Mutating a minibinder against a DUF3194 domain-containing protein

The target, a DUF3194 domain-containing protein from Candidatus Verstraetearchaeota: MVIEVKALPLELVKEACEVGESAARKYVTSKVNERLINSLDIQVKYEEEEVLFSVDVFIDLSPLSGVDPERLADEAADAALSAIDKIVRGK

The starting binder, 92 residues long: MSELEKELERLLREGPYRVRLTVEYDPETKKPYRFLMIYVVTEEGPVLAGPKFESPDGEEIVEVGEYETEEEAEEAYEEFRERVRKLLEEEQ

Co-folded model of the target and the binder:
Amino acid sequence: MVIEVKALPLELVKEACEVGESAARKYVTSKVNERLINSLDIQVKYEEEEVLFSVDVFIDLSPLSGVDPERLADEAADAALSAIDKIVRGK
Amino acid sequence: MSELEKELERLLREGPYRVRLTVEYDPETKKPYRFLMIYVVTEEGPVLAGPKFESPDGEEIVEVGEYETEEEAEEAYEEFRERVRKLLEEEQ
Repeated sequence: MVIEVKALPLELVKEACEVGESAARKYVTSKVNERLINSLDIQVKYEEEEVLFSVDVFIDLSPLSGVDPERLADEAADAALSAIDKIVRGK
Repeated sequence: MSELEKELERLLREGPYRVRLTVEYDPETKKPYRFLMIYVVTEEGPVLAGPKFESPDGEEIVEVGEYETEEEAEEAYEEFRERVRKLLEEEQ
């Protein structure tokens, strides 16, 4: 638990969530042909009370993709976190 | 290791599966807390699912369950996340 809480401006939070979600989605589609994705749900939210971002990635791939969905989700989330950092750190 | 955990590991090696990953991230500390749910889909159900938590330091909490539906598995996933959050608060 963080003792000191830093409020982020609403415009910054909105941008970070949108860009983070876009980055994760772009990552997934760069690795897997969209025809082989049965379901893809990516949401990035800011939990104001906890002062943290929540990145939620749900992936269901055709077995023909040859791609490990756990690894893909982890890498997609990392792309979102990297994008969030870039926005939040003063860009 | 329980019989359910062994069965989940076997099925993950053999078949297709779905995942839900939830990362809770504070950009100030840059510490991600990862919650993962893996679903092994069978044609007739039940659903085998295995929630896992991984701290930024690499500590893990793993459970495995068998559910009649994905909705029940998702509810169990949400409850698992809440239990882990309470454990993390108590350790502080």

The site comprised a target strand, V51 to L61, and a neighboring helical face rich in acidic residues. The binder's first strand paired with the target strand through backbone hydrogen bonds. All structures and binding effects described here were predicted by computation, not measured in a laboratory. Below, residues belong to the binder unless marked as the target's.

1. The first trial changed Y to V at position 17 and R to E at position 81, outside the interface. In the first strand, Y17 had hydrogen-bonded to target D68 and rested on target P69. Predicted binding was much weaker than for the starting design. V17 gained a backbone bond to target L61, but the bond to target D68 vanished, as did R20's salt bridge to target D56; both losses may have mattered.

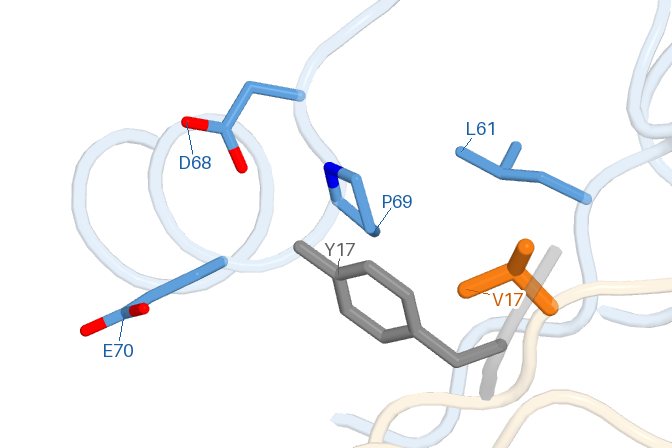
Y to V at position 17 near target L61, D68 and P69, with the old side chain gray, the new orange and target residues blue. These views use one predicted model apiece and draw its polar contacts as dashes; a bond that most other predictions lack is treated as absent in the text.

2. V to I at position 23 accompanied I to N at position 38. V23 had paired with the backbone of target V55 and touched target L81; I38 had grazed target E70. The variant scored far below the running best. It had no reliable placement, leaving the cause unclear.

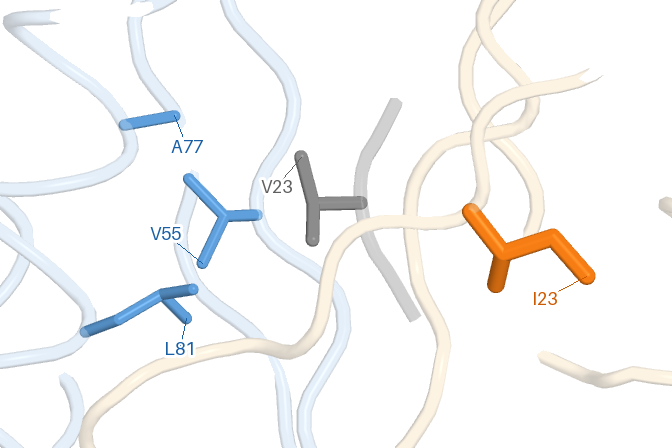
V to I at position 23, overlaid on the earlier pose beside target V55, A77 and L81.

3. V to I at position 23 recurred with Y to F at position 25. Y25 had paired with target F53, touched target L81 and hydrogen-bonded to target D85. By the model, this design was far less likely to bind. Its pose was uncertain, but phenylalanine lacks tyrosine's hydrogen-bonding hydroxyl, a possible contributor.

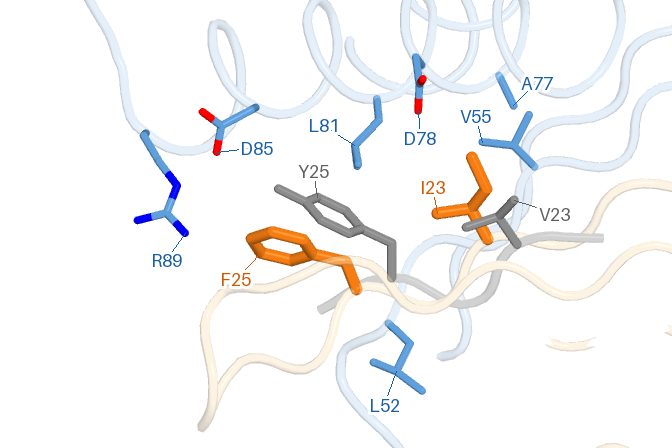
Y to F at position 25 and V to I at position 23, near target V55, L81 and D85.

4. V to R at position 23 and E to D at position 24 replaced residues lying against target L81 and L52, respectively. The pair was predicted to diminish binding. D24 hydrogen-bonded to target S54, and R23 formed a salt bridge with target D78 while R34 lost its own, suggesting that the arginines competed.

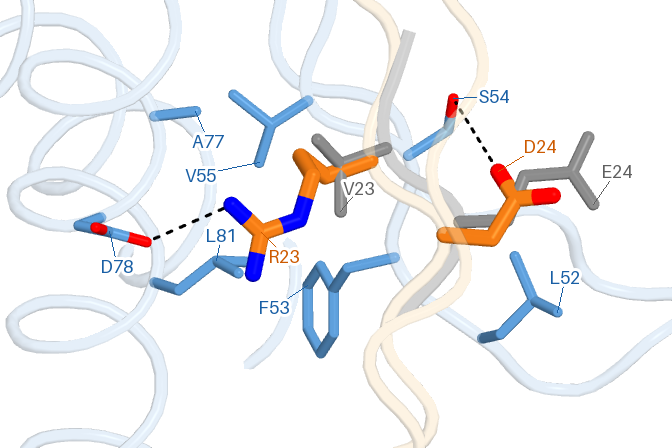
V to R at position 23 and E to D at position 24, near target L52, S54, D78 and L81.

5. P to M at position 32 came with R to Y at position 34. Loop residue P32 had brushed target L81, while R34, in the second strand, had formed salt bridges with target D74 and D78. Predicted binding was far weaker, with no dependable pose. Removing a positive charge facing the acidic helix was a plausible cause.

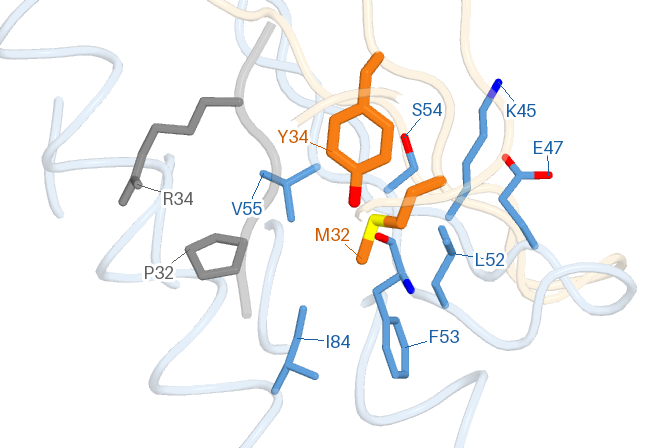
P to M at position 32 and R to Y at position 34, overlaid on the earlier pose with target L52, F53 and I84.

6. The mutations were L to N at position 21 and P to S at position 27. L21 had contacted target A73 and D74, and loop residue P27 target F53 and V88. Together they were predicted to destabilize the complex greatly. S27 bonded to the backbone of target V51, but packing shrank at both positions and Y17 lost its bond to target D68. Polar asparagine probably suited leucine's niche poorly.

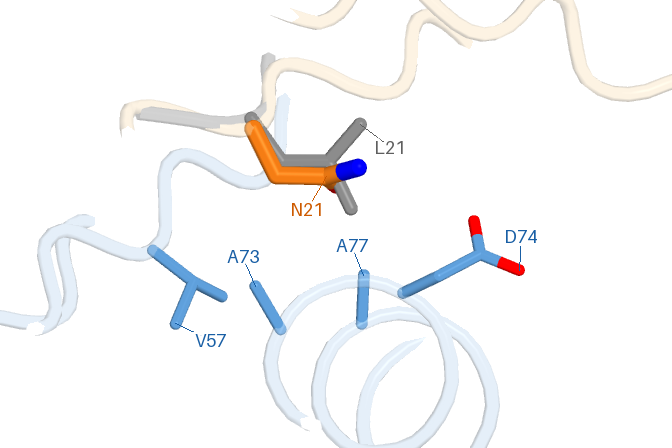
L to N at position 21, near target V57, A73 and D74.

7. P to I at position 16, a loop position touching target P63, joined L to F at position 21. The design scored far below the running best. I16 met target D60 instead, F21 additionally reached target A77, and Y17 again lost its bond to target D68. The bulkier ring or the missing proline may have shifted the strand.

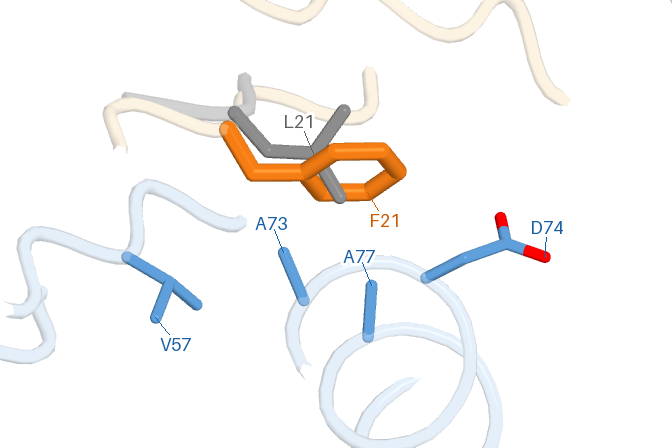
L to F at position 21, near target A73, D74 and A77.

8. V to I at position 19 was combined with V to I at position 23. V19 had paired with target I59 and nestled against target P69 and E70. The model rated binding far less likely and gave no trustworthy pose. Perhaps one or both positions accommodated a larger beta-branched side chain poorly.

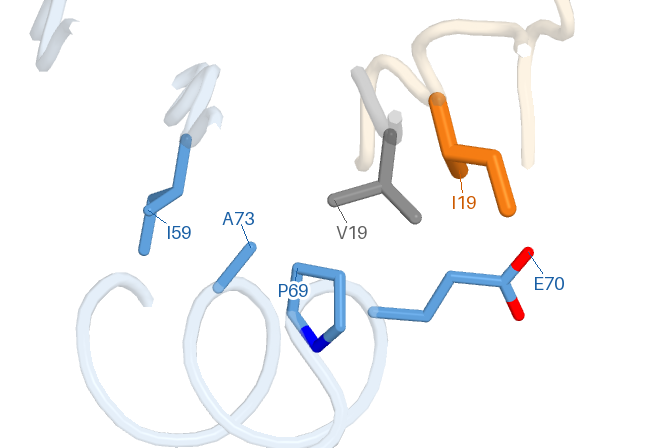
V to I at position 19, near target I59, P69 and E70.

9. E to K at position 7 and L to K at position 12 altered first-helix residues with no lasting target contact. Predicted binding was stronger, and this became the running best. K12 took over K52's salt bridge with target E70, K7 made no steady contact, and P27 slipped off target V88. Added positive charge probably complemented the acidic site, although neither mutation was tested alone.

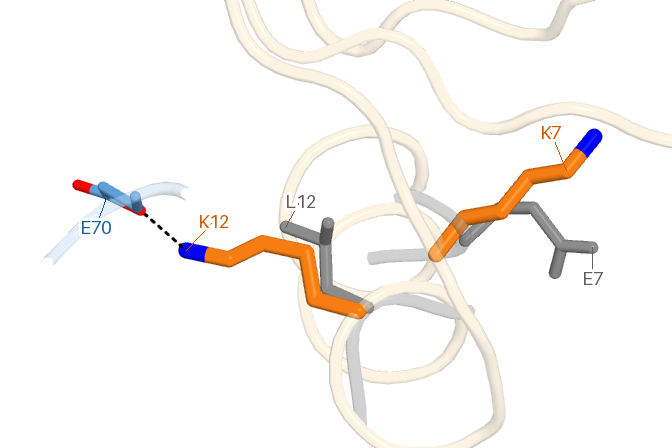
L to K at position 12 and E to K at position 7, with target E70.

10. R to F at position 20 and Y to M at position 39 replaced two residues resting on target F58; R20 had also formed a salt bridge with target D56. Predicted binding was about the same, and the running best stayed. F20 lay against target F58 while M39 lost contact, so aromatic packing may have offset the losses.

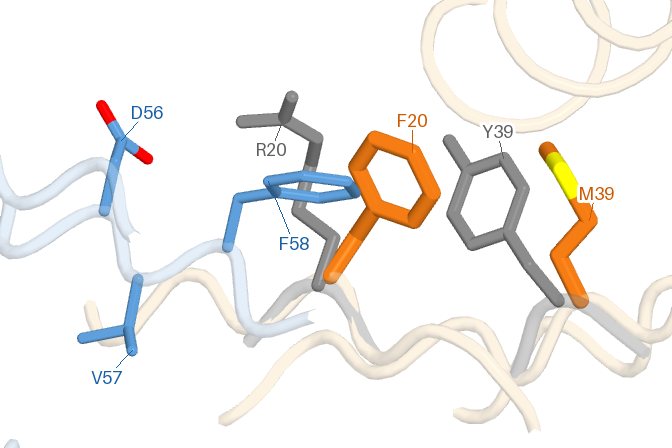
R to F at position 20 and Y to M at position 39, near target D56 and F58.

11. L to V at position 21, facing target A73 and D74, came with P to A at position 32, near target L81. The variant scored about level with the running best and was not kept. V21 retained the backbone bond to target V57 and contact with target A73, which apparently sufficed.

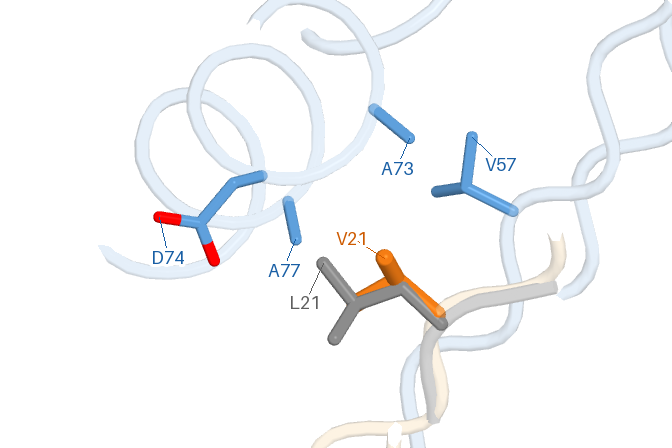
L to V at position 21, near target V57, A73 and D74.

12. R to F at position 18 accompanied R to Y at position 34. R18 had lain along target F58 and formed a salt bridge with target D60. These mutations were predicted to diminish binding sharply. No reliable pose emerged, plausibly because neutral rings could not replace the salt bridges of either arginine.

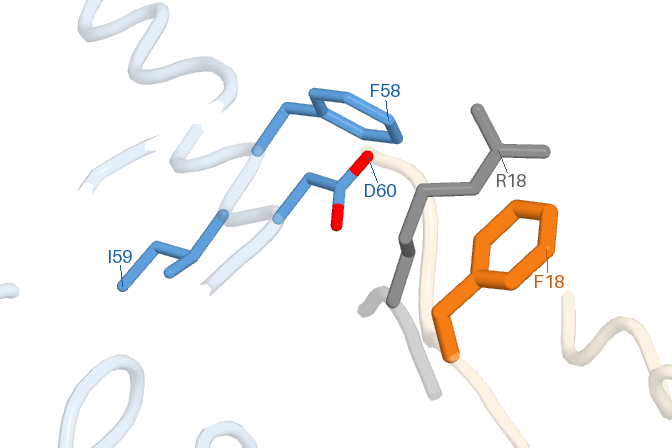
R to F at position 18, overlaid on the earlier pose beside target F58 and D60.

13. V to P at position 40 and P to L at position 51 changed the second and third strands, where neither residue had steadily touched the target. The pair was predicted to stabilize the complex and was carried forward. Neither new residue made steady contact, but K52 regained its salt bridge with target E70. An indirect adjustment of the binder's sheet may have been responsible.

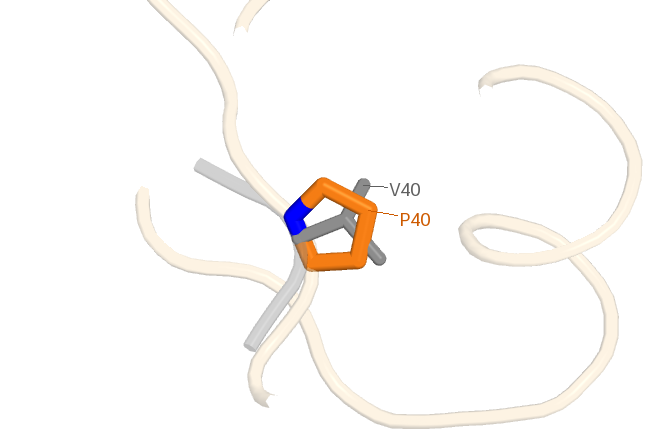
V to P at position 40, with no target residue close enough to draw.

14. V to A at position 19 and V to N at position 23 replaced the valines facing target P69, E70 and L81. Predicted binding was much weaker. Both backbone bonds survived, but A19 no longer reached target E70, and N23 set a polar amide against target L81. Strand pairing apparently needed well-fitting nonpolar side chains too.

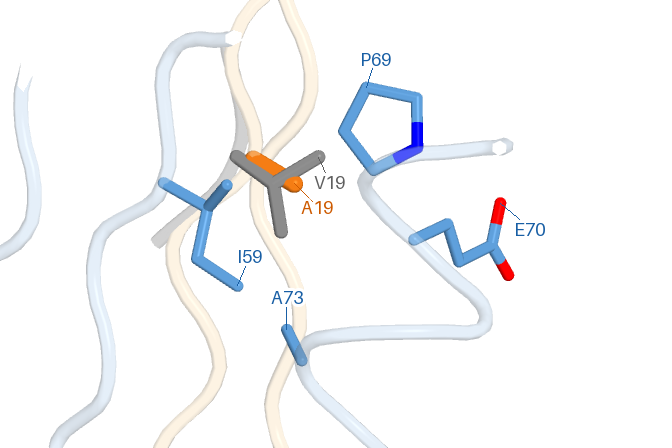
V to A at position 19, near target I59, P69 and E70.

15. L to V at position 21 returned with L to Y at position 48, a third-strand position outside the interface. Predicted binding hardly changed, and neither mutation was retained. R34 lost its bridge to target D74, while V19 gained contacts with target I59 and A73, possibly compensating.

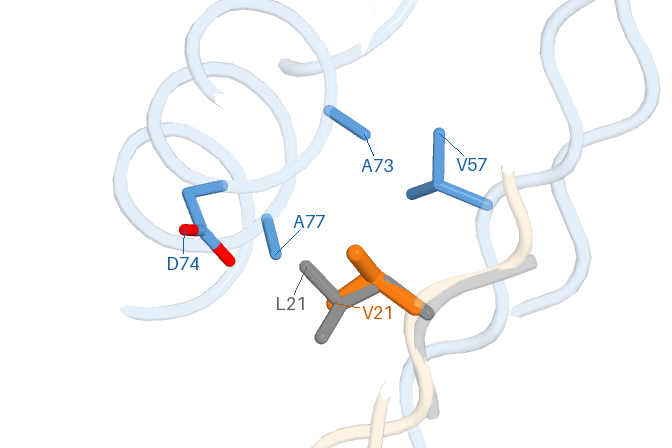
L to V at position 21, beside target V57, A73 and A77.

16. R to Y at position 18 and R to T at position 34 removed the partners of target D60, D74 and D78. By the model, the variant was far less likely to bind. It could not be placed reliably; hydroxyl groups were presumably poor substitutes for positive charges.

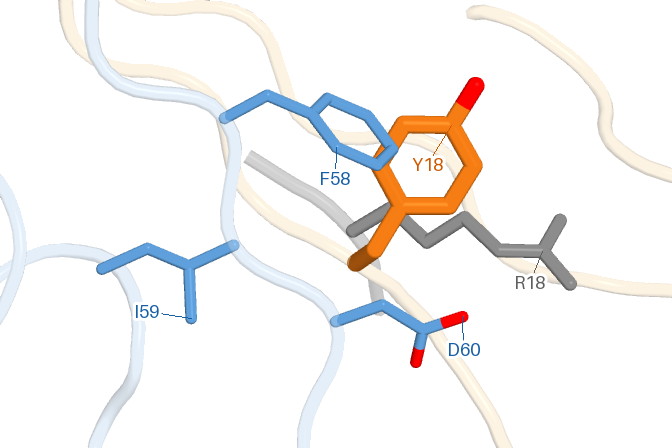
R to Y at position 18, overlaid on the earlier pose beside target F58 and D60.

17. E to K at position 24 and P to R at position 27 replaced residues touching target L52 and F53, respectively. The design scored about even with the running best, which stood. K24 formed a salt bridge with target E47 and a hydrogen bond with target S54, while R27 reached target K6, L8 and V88. Ordering these flexible side chains may have cost what their contacts gained.

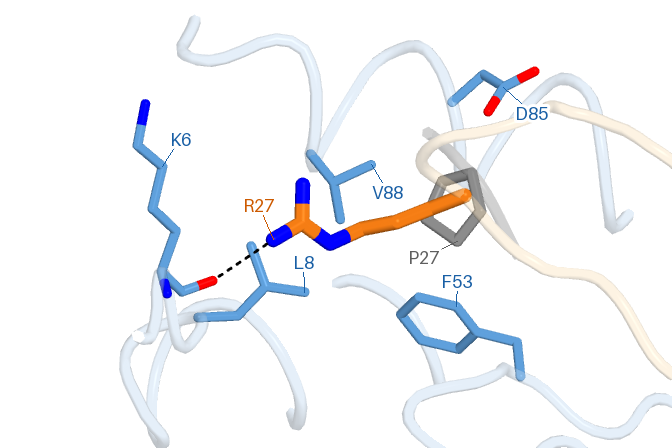
P to R at position 27, near target K6, L8, F53 and V88.

18. L to V at position 21 was paired with P to V at position 27, beside target F53. Predicted binding was essentially unchanged, so the running best remained. V21 still touched target A73, and V27 met target F53 and V88, apparently an adequate nonpolar substitute. R34 again lost its bridge to target D74.

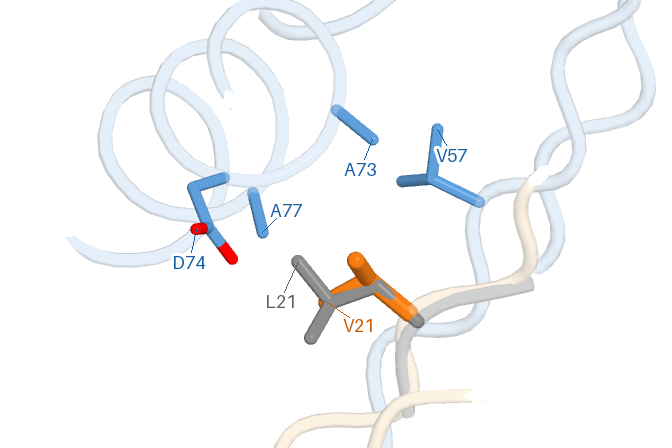
L to V at position 21, with target A73, D74 and A77.

19. V to I at position 19 and R to N at position 34 altered residues facing target P69, E70, D74 and D78. They were predicted to destabilize the complex severely. The binder adopted a different pose, with I19 paired to target Y46 and N34 lacking steady contact. Lost charge, added bulk or both may have disfavored the original arrangement.

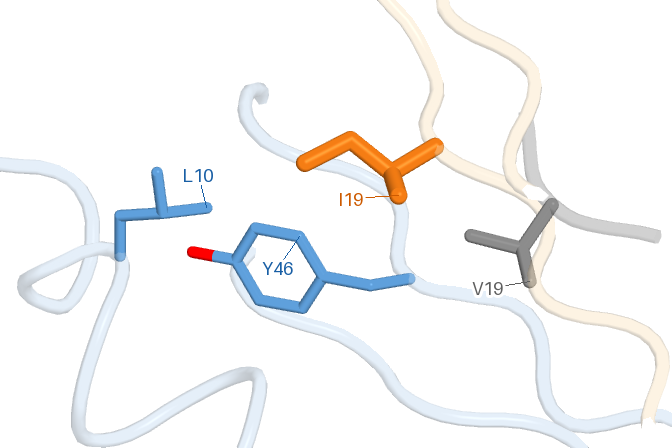
V to I at position 19, with the old binder overlaid on the new pose near target L10 and Y46.

The best design overall came from trial 13: MSELEKKLERLKREGPYRVRLTVEYDPETKKPYRFLMIYPVTEEGPVLAGLKFESPDGEEIVEVGEYETEEEAEEAYEEFRERVRKLLEEEQ

It carried E to K at position 7, L to K at position 12, V to P at position 40 and P to L at position 51. Its predicted binding was far stronger than the starting design's, with a confidently modelled interface.

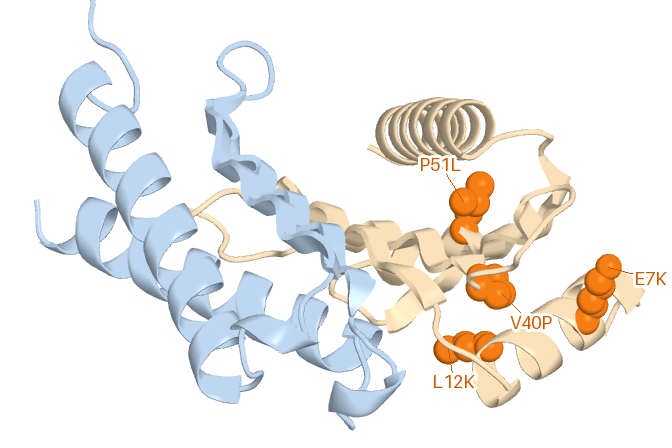
The final complex, with the target pale blue, the binder pale orange and side chains differing from the start as orange spheres.

The predictions favored a binder strand pairing with target I59, V57, V55 and F53 through positions 19, 21, 23 and 25. They favored valine at 19 and 23, leucine or valine at 21, and tyrosines at 17 and 25 to hydrogen-bond with target D68 and D85. Around that strand they favored positive charge: R18 for target D60, R34 for target D78 and, less critically, D74, and K12 and K52 for target E70. Positions 20, 24 and 27 tolerated some variety. Because mutations came in pairs, individual roles remained inferences, but the changes to avoid appeared to be removing the arginines at 18 and 34, replacing those two tyrosines or valines, and putting a polar or aromatic residue at 21.